The starting design was a 90-residue minibinder that laid a three-stranded sheet against helices of its target, the Bacteroidota ATP-dependent Clp protease adaptor ClpS, and tucked its N-terminus beside a target loop.

Target sequence: MVSFGKRHEEPDKTGNGNEYRTLTLHNDDNNSFDHVIDVLCEICEHDAIQAEQCAFLTHYTGSCNIKTGSFDDLLPLKEKLSEEQLLVTIE

Starting design: MRFRYLPVSDRLVRLLADLAREVLGNPDLVVSVFAIEGDSGKRRLFIVVRDPSLGPEDPRAVQAVHVTYISEGQRDEILAIARAQLRALQ

Predicted complex (target, then binder):
Amino acid sequence: MVSFGKRHEEPDKTGNGNEYRTLTLHNDDNNSFDHVIDVLCEICEHDAIQAEQCAFLTHYTGSCNIKTGSFDDLLPLKEKLSEEQLLVTIE
Amino acid sequence: MRFRYLPVSDRLVRLLADLAREVLGNPDLVVSVFAIEGDSGKRRLFIVVRDPSLGPEDPRAVQAVHVTYISEGQRDEILAIARAQLRALQ
Repeated sequence: MVSFGKRHEEPDKTGNGNEYRTLTLHNDDNNSFDHVIDVLCEICEHDAIQAEQCAFLTHYTGSCNIKTGSFDDLLPLKEKLSEEQLLVTIE
Repeated sequence: MRFRYLPVSDRLVRLLADLAREVLGNPDLVVSVFAIEGDSGKRRLFIVVRDPSLGPEDPRAVQAVHVTYISEGQRDEILAIARAQLRALQ
């Protein structure tokens, strides 16, 4: 029998790690520092401290992990962040 | 990202670095301090701590906290807020 519409109903062989995708913000000199902070708070539900740390670390290291979850959970966030001109990937 | 760097006195950098090592309990931390002014005119001191014993892929290898400020004349206030922010990393 072939399963439809699901990711195979059998137990996931990766165990409890099936939510290991990462939403990553990449540095982009077209965005203001304050805009990035505001968008992270609004869209990713960061508190102000988290957003400011992530924004600066993105500048300092080139990228920063801003959220983890399943692809389905992260995709709408990635789309909203891209609409705000942020450079984001799901990795 | 767009912002500008502001100068930071050597004394404030040393005080913040000593504070970070004390609060985080790690005398080997490499500490960098950056003063930044964003488009809004808001000024922040970022205290960046790097643990050289951790590999670059460890999420704890580089961390940062910040203090919003007006001028270095607020030194005692800056240090008190930085202490609280550093404690929150733990």

The binder's Met1 nestled among target Phe33, Val36, Ala55 and Thr58. Its sheet covered target Phe56 and Tyr60, while its Arg44 paired with target Asp34 and Glu52. All structures here were predicted, and each outcome came from comparing modelled interfaces rather than from measurement. Every mutant was judged against its parent, the best design up to that point.

## Mutant 1: Phe3Gln

Phe3Gln ranked far worse than the starting design. In the binder's N-terminal loop, Phe3 had rested against target Phe33 and His59. The mutant could not be placed reliably, which suggests that a polar amide was a poor substitute for the aromatic ring.

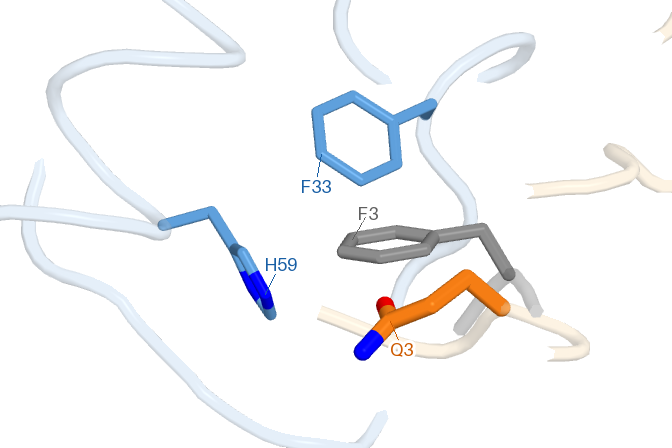
Phe3Gln beside target Phe33 and His59, with the old side chain gray, the new one orange and target residues blue. Here and below, any dashes link polar atoms that lie close in one sampled model; only those that persist from model to model count as bonds in the text.

## Mutant 2: Arg2Gln and Phe46Leu

Computed binding fell sharply with Arg2Gln and Phe46Leu. Binder Arg2 had hydrogen-bonded to the backbone of target Asn30, while Phe46, on the second strand, met target Phe33, Glu52 and Phe56. No dependable complex emerged, and either mutation could have been responsible.

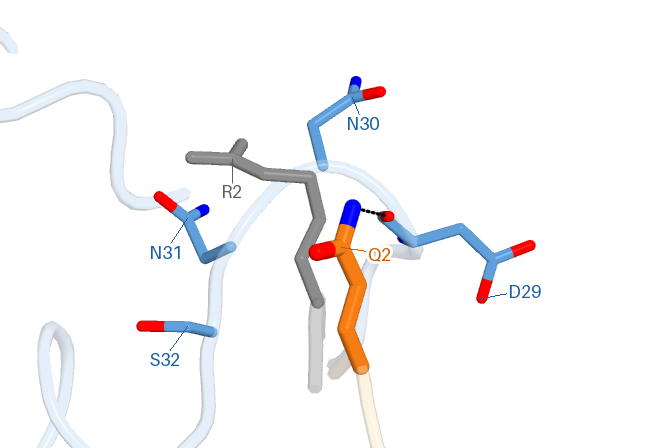
Arg2Gln beside the target loop from Asp29 to Ser32.

## Mutant 3: Met1Arg and Arg2Ala

Together, Met1Arg and Arg2Ala were predicted to diminish binding greatly. The binder's first two residues had fastened it to the target loop through backbone hydrogen bonds, but the mutant's position was uncertain. A charge in methionine's hydrophobic pocket was plausibly costly, though trimming Arg2 may also have mattered.

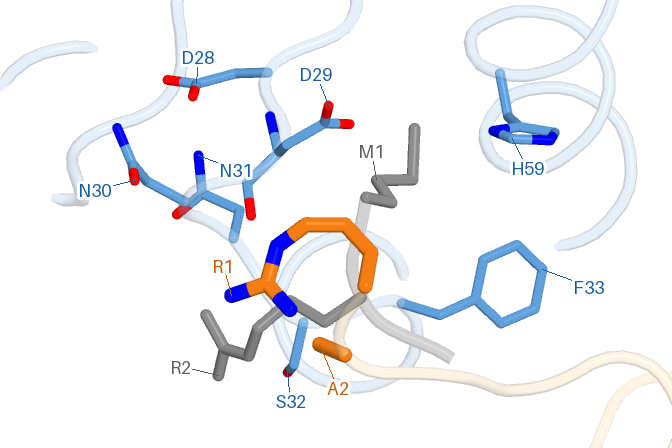
Met1Arg and Arg2Ala overlaid on the parent's pose, near target Asp28, Asn31 and Phe33.

## Mutant 4: Phe46Met

The modelled interface improved with Phe46Met, and this mutant became the parent. Methionine kept the contact with target Phe56 but gave up Phe33 and Glu52. Elsewhere, binder Met1 reached target His59, and binder His66 lost its hydrogen bond to target Glu52. A flexible hydrophobic chain may have fitted more comfortably than a ring, although the contacts alone did not explain the gain.

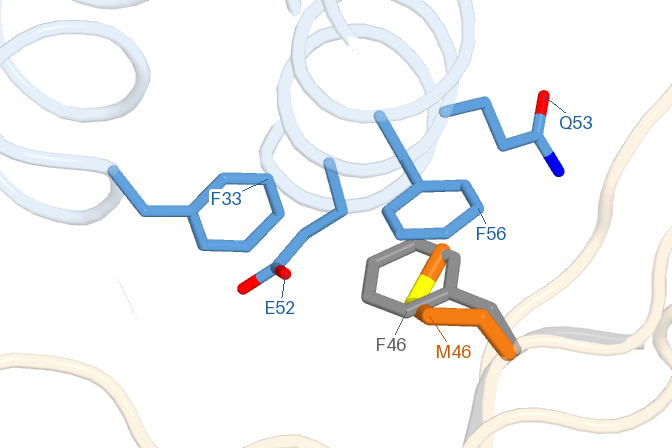
Phe46Met among target Phe33, Glu52, Gln53 and Phe56.

## Mutant 5: Gly38Lys

Gly38Lys was computed to be strongly unfavorable. This first-strand glycine had only grazed target Asp34. Lysine might seem a natural partner for that acid, but no convincing arrangement was found, perhaps because there was too little room for a long side chain.

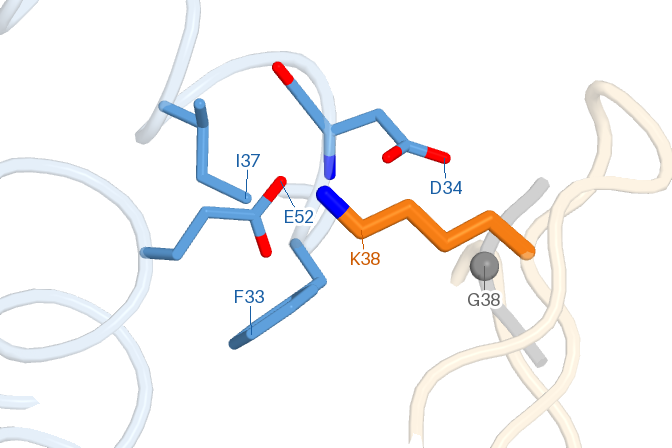
Gly38Lys overlaid on the parent's pose, near target Phe33, Asp34, Ile37 and Glu52.

## Mutant 6: Arg44Leu and Met46Trp

With Arg44Leu and Met46Trp, the modelled interface deteriorated severely, leaving no trustworthy pose. Leucine could not supply the salt bridges that binder Arg44 had made to target Asp34 and Glu52. Further along the same strand, tryptophan may also have crowded target Phe56.

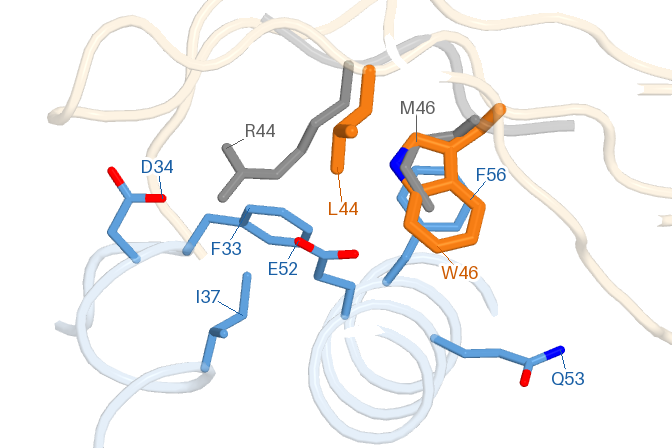
Arg44Leu and Met46Trp facing target Phe33, Asp34, Glu52 and Phe56.

## Mutant 7: Met46Arg and Gln85Phe

The pairing of Met46Arg and Gln85Phe ranked far below the parent and had no clear placement. Arginine brought a charge to the position facing target Phe56, a plausible penalty. Gln85, in the binder's second helix, had merely brushed target Ile49 and Gln53, but a bulky ring there could have contributed too.

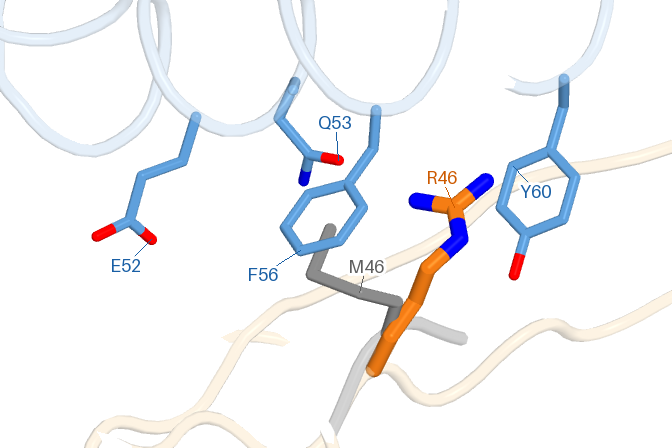
Met46Arg near target Glu52, Gln53, Phe56 and Tyr60.

## Mutant 8: Met1Ser and Val65Glu

Met1Ser with Val65Glu sent computed binding steeply down, and the binder's position became unreliable. Serine was probably too small and polar for the pocket around target Phe33 and Val36. The accompanying mutation added a charge to the third strand, where valine had lightly touched target Gln53.

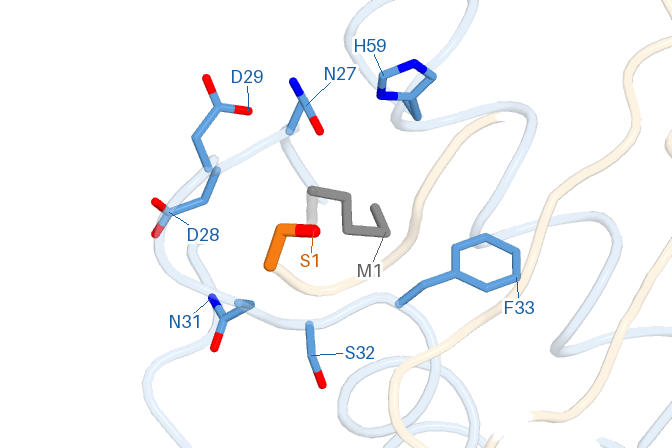
Met1Ser overlaid on the parent's pose, near target Asn27, Asp28, Phe33 and His59.

## Mutant 9: Phe3Gln and Gln85Ile

A large loss of binding was predicted for Phe3Gln with Gln85Ile. In this parent, binder Phe3 lay against target Phe33, Phe56 and His59. The mutant lacked a credible pose, as Phe3Gln alone had earlier, so losing the ring was the likelier cause.

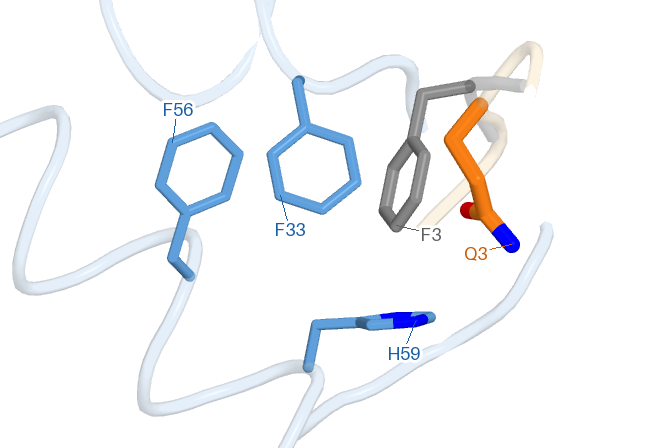
Phe3Gln beside target Phe33, Phe56 and His59.

## Mutant 10: Ile36Trp and Met46Leu

Ile36Trp plus Met46Leu ranked much worse. The original residues, on neighboring binder strands, had both leaned on target Phe56, with Ile36 also meeting target Phe33. A large ring and a branched chain may have disrupted that shared surface, but the complex was too uncertain to show how.

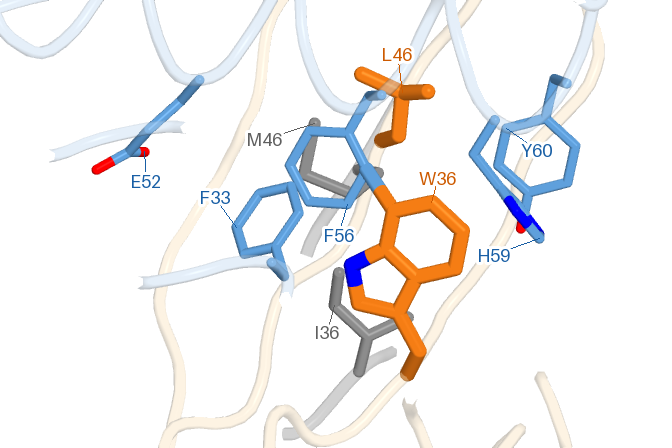
Ile36Trp and Met46Leu around target Phe33, Phe56 and Tyr60.

## Mutant 11: Met1Leu and Met46Gln

Computed binding went down with Met1Leu and Met46Gln. Leucine stayed in the pocket, but lost contact with target Thr58 and traded a backbone hydrogen bond to target Asp29 for one to His59. Glutamine still met target Phe56, though with a more polar chain. Either change could have weakened the fit.

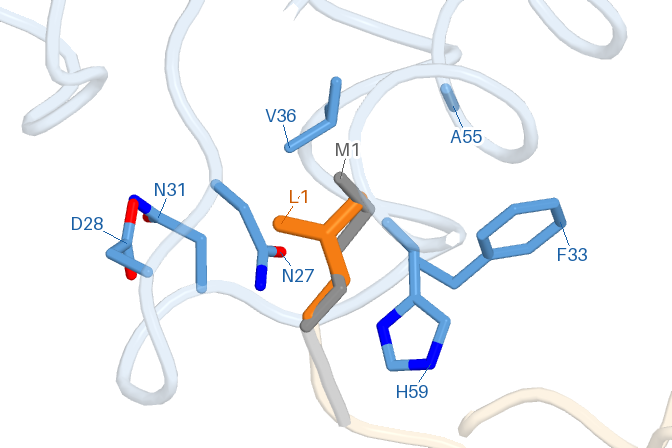
Met1Leu among target Asp28, Phe33, Val36, Ala55 and His59.

## Mutant 12: Asp39Glu and Glu57Asp

Two conservative loop mutations, Asp39Glu and Glu57Asp, were computed to be unfavorable. The longer acid at binder position 39 still touched target Ser32 but no longer hydrogen-bonded to it, a possible reason. Binder position 57 had no steady target contact either way, and a restored bond from binder His66 to target Glu52 did not compensate.

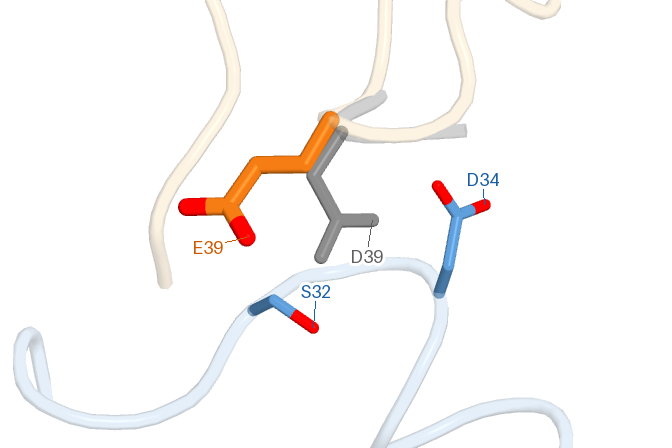
Asp39Glu next to target Ser32 and Asp34.

## Mutant 13: Asp39Ser and Val65Leu

The modelled interface deteriorated markedly with Asp39Ser and Val65Leu. Serine removed a negative charge close to target Asp34, but also lost the hydrogen bond to target Ser32. Leucine gave up valine's faint contact with target Gln53. These modest changes did not fully explain so large a drop.

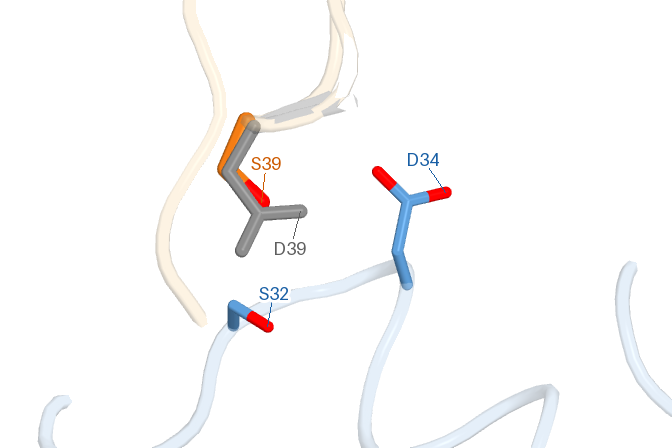
Asp39Ser next to target Ser32 and Asp34.

## Mutant 14: Met1Thr

On its own, Met1Thr ranked worse. Threonine preserved the backbone hydrogen bonds to target Asn27, Asp28 and Asp29 and still met Phe33 and Val36, but fell short of Ala55, Thr58 and His59. The pocket therefore appeared to reward side-chain reach as well as backbone anchoring.

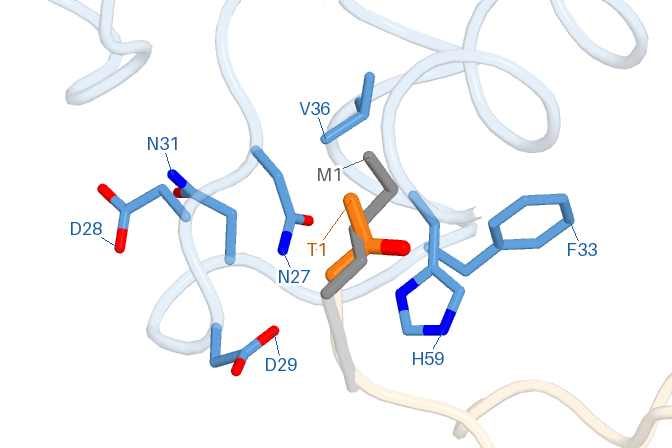
Met1Thr among target Asn27, Asp28, Phe33, Val36 and His59.

## Mutant 15: Arg50Glu and Gln85Asn

Arg50Glu and Gln85Asn were predicted to boost binding, and both were carried forward. On the binder's second strand, Arg50 had made no lasting target contact, whereas glutamate lay against target Tyr60 and hydrogen-bonded to it. Binder Asn85 only skimmed target Ile49, and Met1 lost its contact with target His59. The new bond was an appealing explanation, but neither mutation was tested alone.

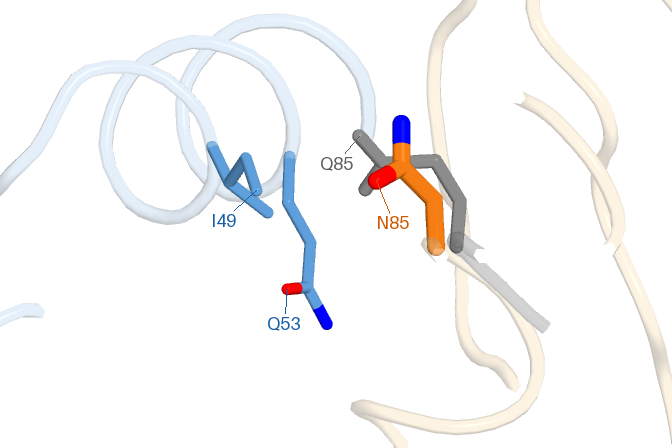
Gln85Asn near target Ile49 and Gln53.

## Mutant 16: Gly38Ser and His66Ala

Computed binding went up with Gly38Ser and His66Ala, making this the next parent. Serine touched target Phe33 and hydrogen-bonded to Asp34, suggesting that a small polar group fitted where lysine had not. On the third strand, alanine kept contact with target Glu52 but not Ile49.

The pair prevailed despite other losses, including binder Lys42's salt bridge to target Glu52 and binder Asp39's backbone bond to target Asp34. Each mutation's share remained unresolved.

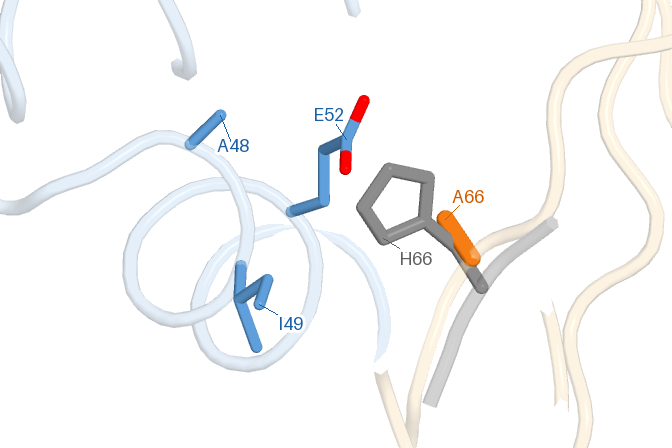
His66Ala beside target Ala48, Ile49 and Glu52.

## Mutant 17: Asn85Arg

Asn85Arg left the ranking essentially unchanged, so the parent was kept. Both side chains rested on target Ile49. Binder Lys42 regained its salt bridge to target Glu52 while binder Arg44 lost its bridge to target Asp34, shifts that may have offset each other.

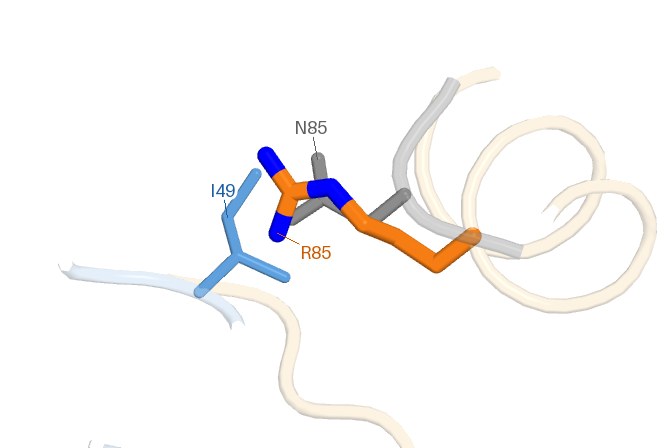
Asn85Arg beside target Ile49.

## Mutant 18: Arg2Asp and Gln63Ser

Arg2Asp combined with Gln63Ser was predicted to diminish binding. Aspartate kept the backbone hydrogen bonds to target Asn31 and Phe33, but lost arginine's packing against Asn31 and Ser32. Its charge may also have suited that acidic loop poorly. Binder position 63 stayed in marginal contact with target Gln53 and Leu57, making it the less likely cause.

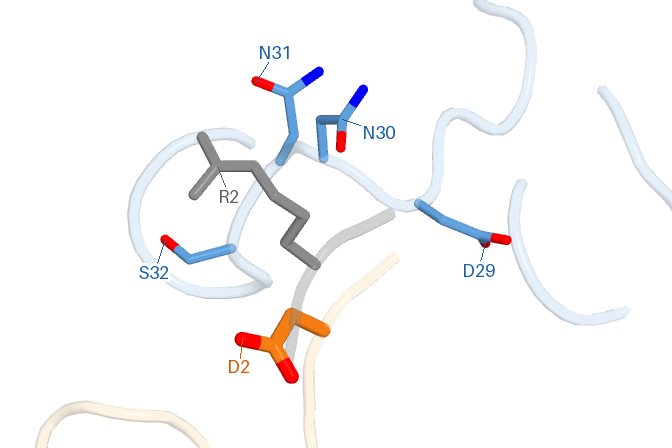
Arg2Asp beside the target loop from Asp29 to Ser32.

## The final design and what ClpS favors

Mutant 16 was the best overall and ranked far better than the start, with a confidently predicted interface. It carried Gly38Ser, Phe46Met, Arg50Glu, His66Ala and Gln85Asn.

Final design: MRFRYLPVSDRLVRLLADLAREVLGNPDLVVSVFAIESDSGKRRLMIVVEDPSLGPEDPRAVQAVAVTYISEGQRDEILAIARANLRALQ

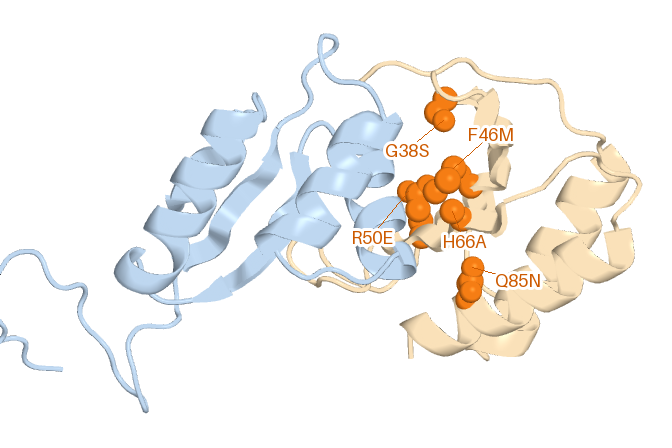
The final complex, with the target pale blue, the binder pale orange and side chains that differ from the start as orange spheres.

The predictions favored a binder anchored by its N-terminus, with Met1 filling the hydrophobic pocket, Arg2 lying along the target loop and an aromatic Phe3 against target Phe33, Phe56 and His59. On the sheet, hydrophobic Phe34, Ile36, Met46 and Val48 covered the patch around target Phe56, with methionine preferred to phenylalanine at position 46.

Around that core, the best models offered polar partners: Ser38 and Ser40 for target Asp34, Arg44 for target Asp34 and Glu52, and Glu50 for target Tyr60. Alanine sufficed at binder position 66, and position 85 accepted asparagine or arginine. The clearest things to avoid in the binder were a short polar residue at position 1, loss of the ring at 3 and a long charged chain at 38. Paired mutations argued more tentatively against an acid at 2, replacing Asp39 or Arg44, extra bulk at 36, and bulk or charge at 46.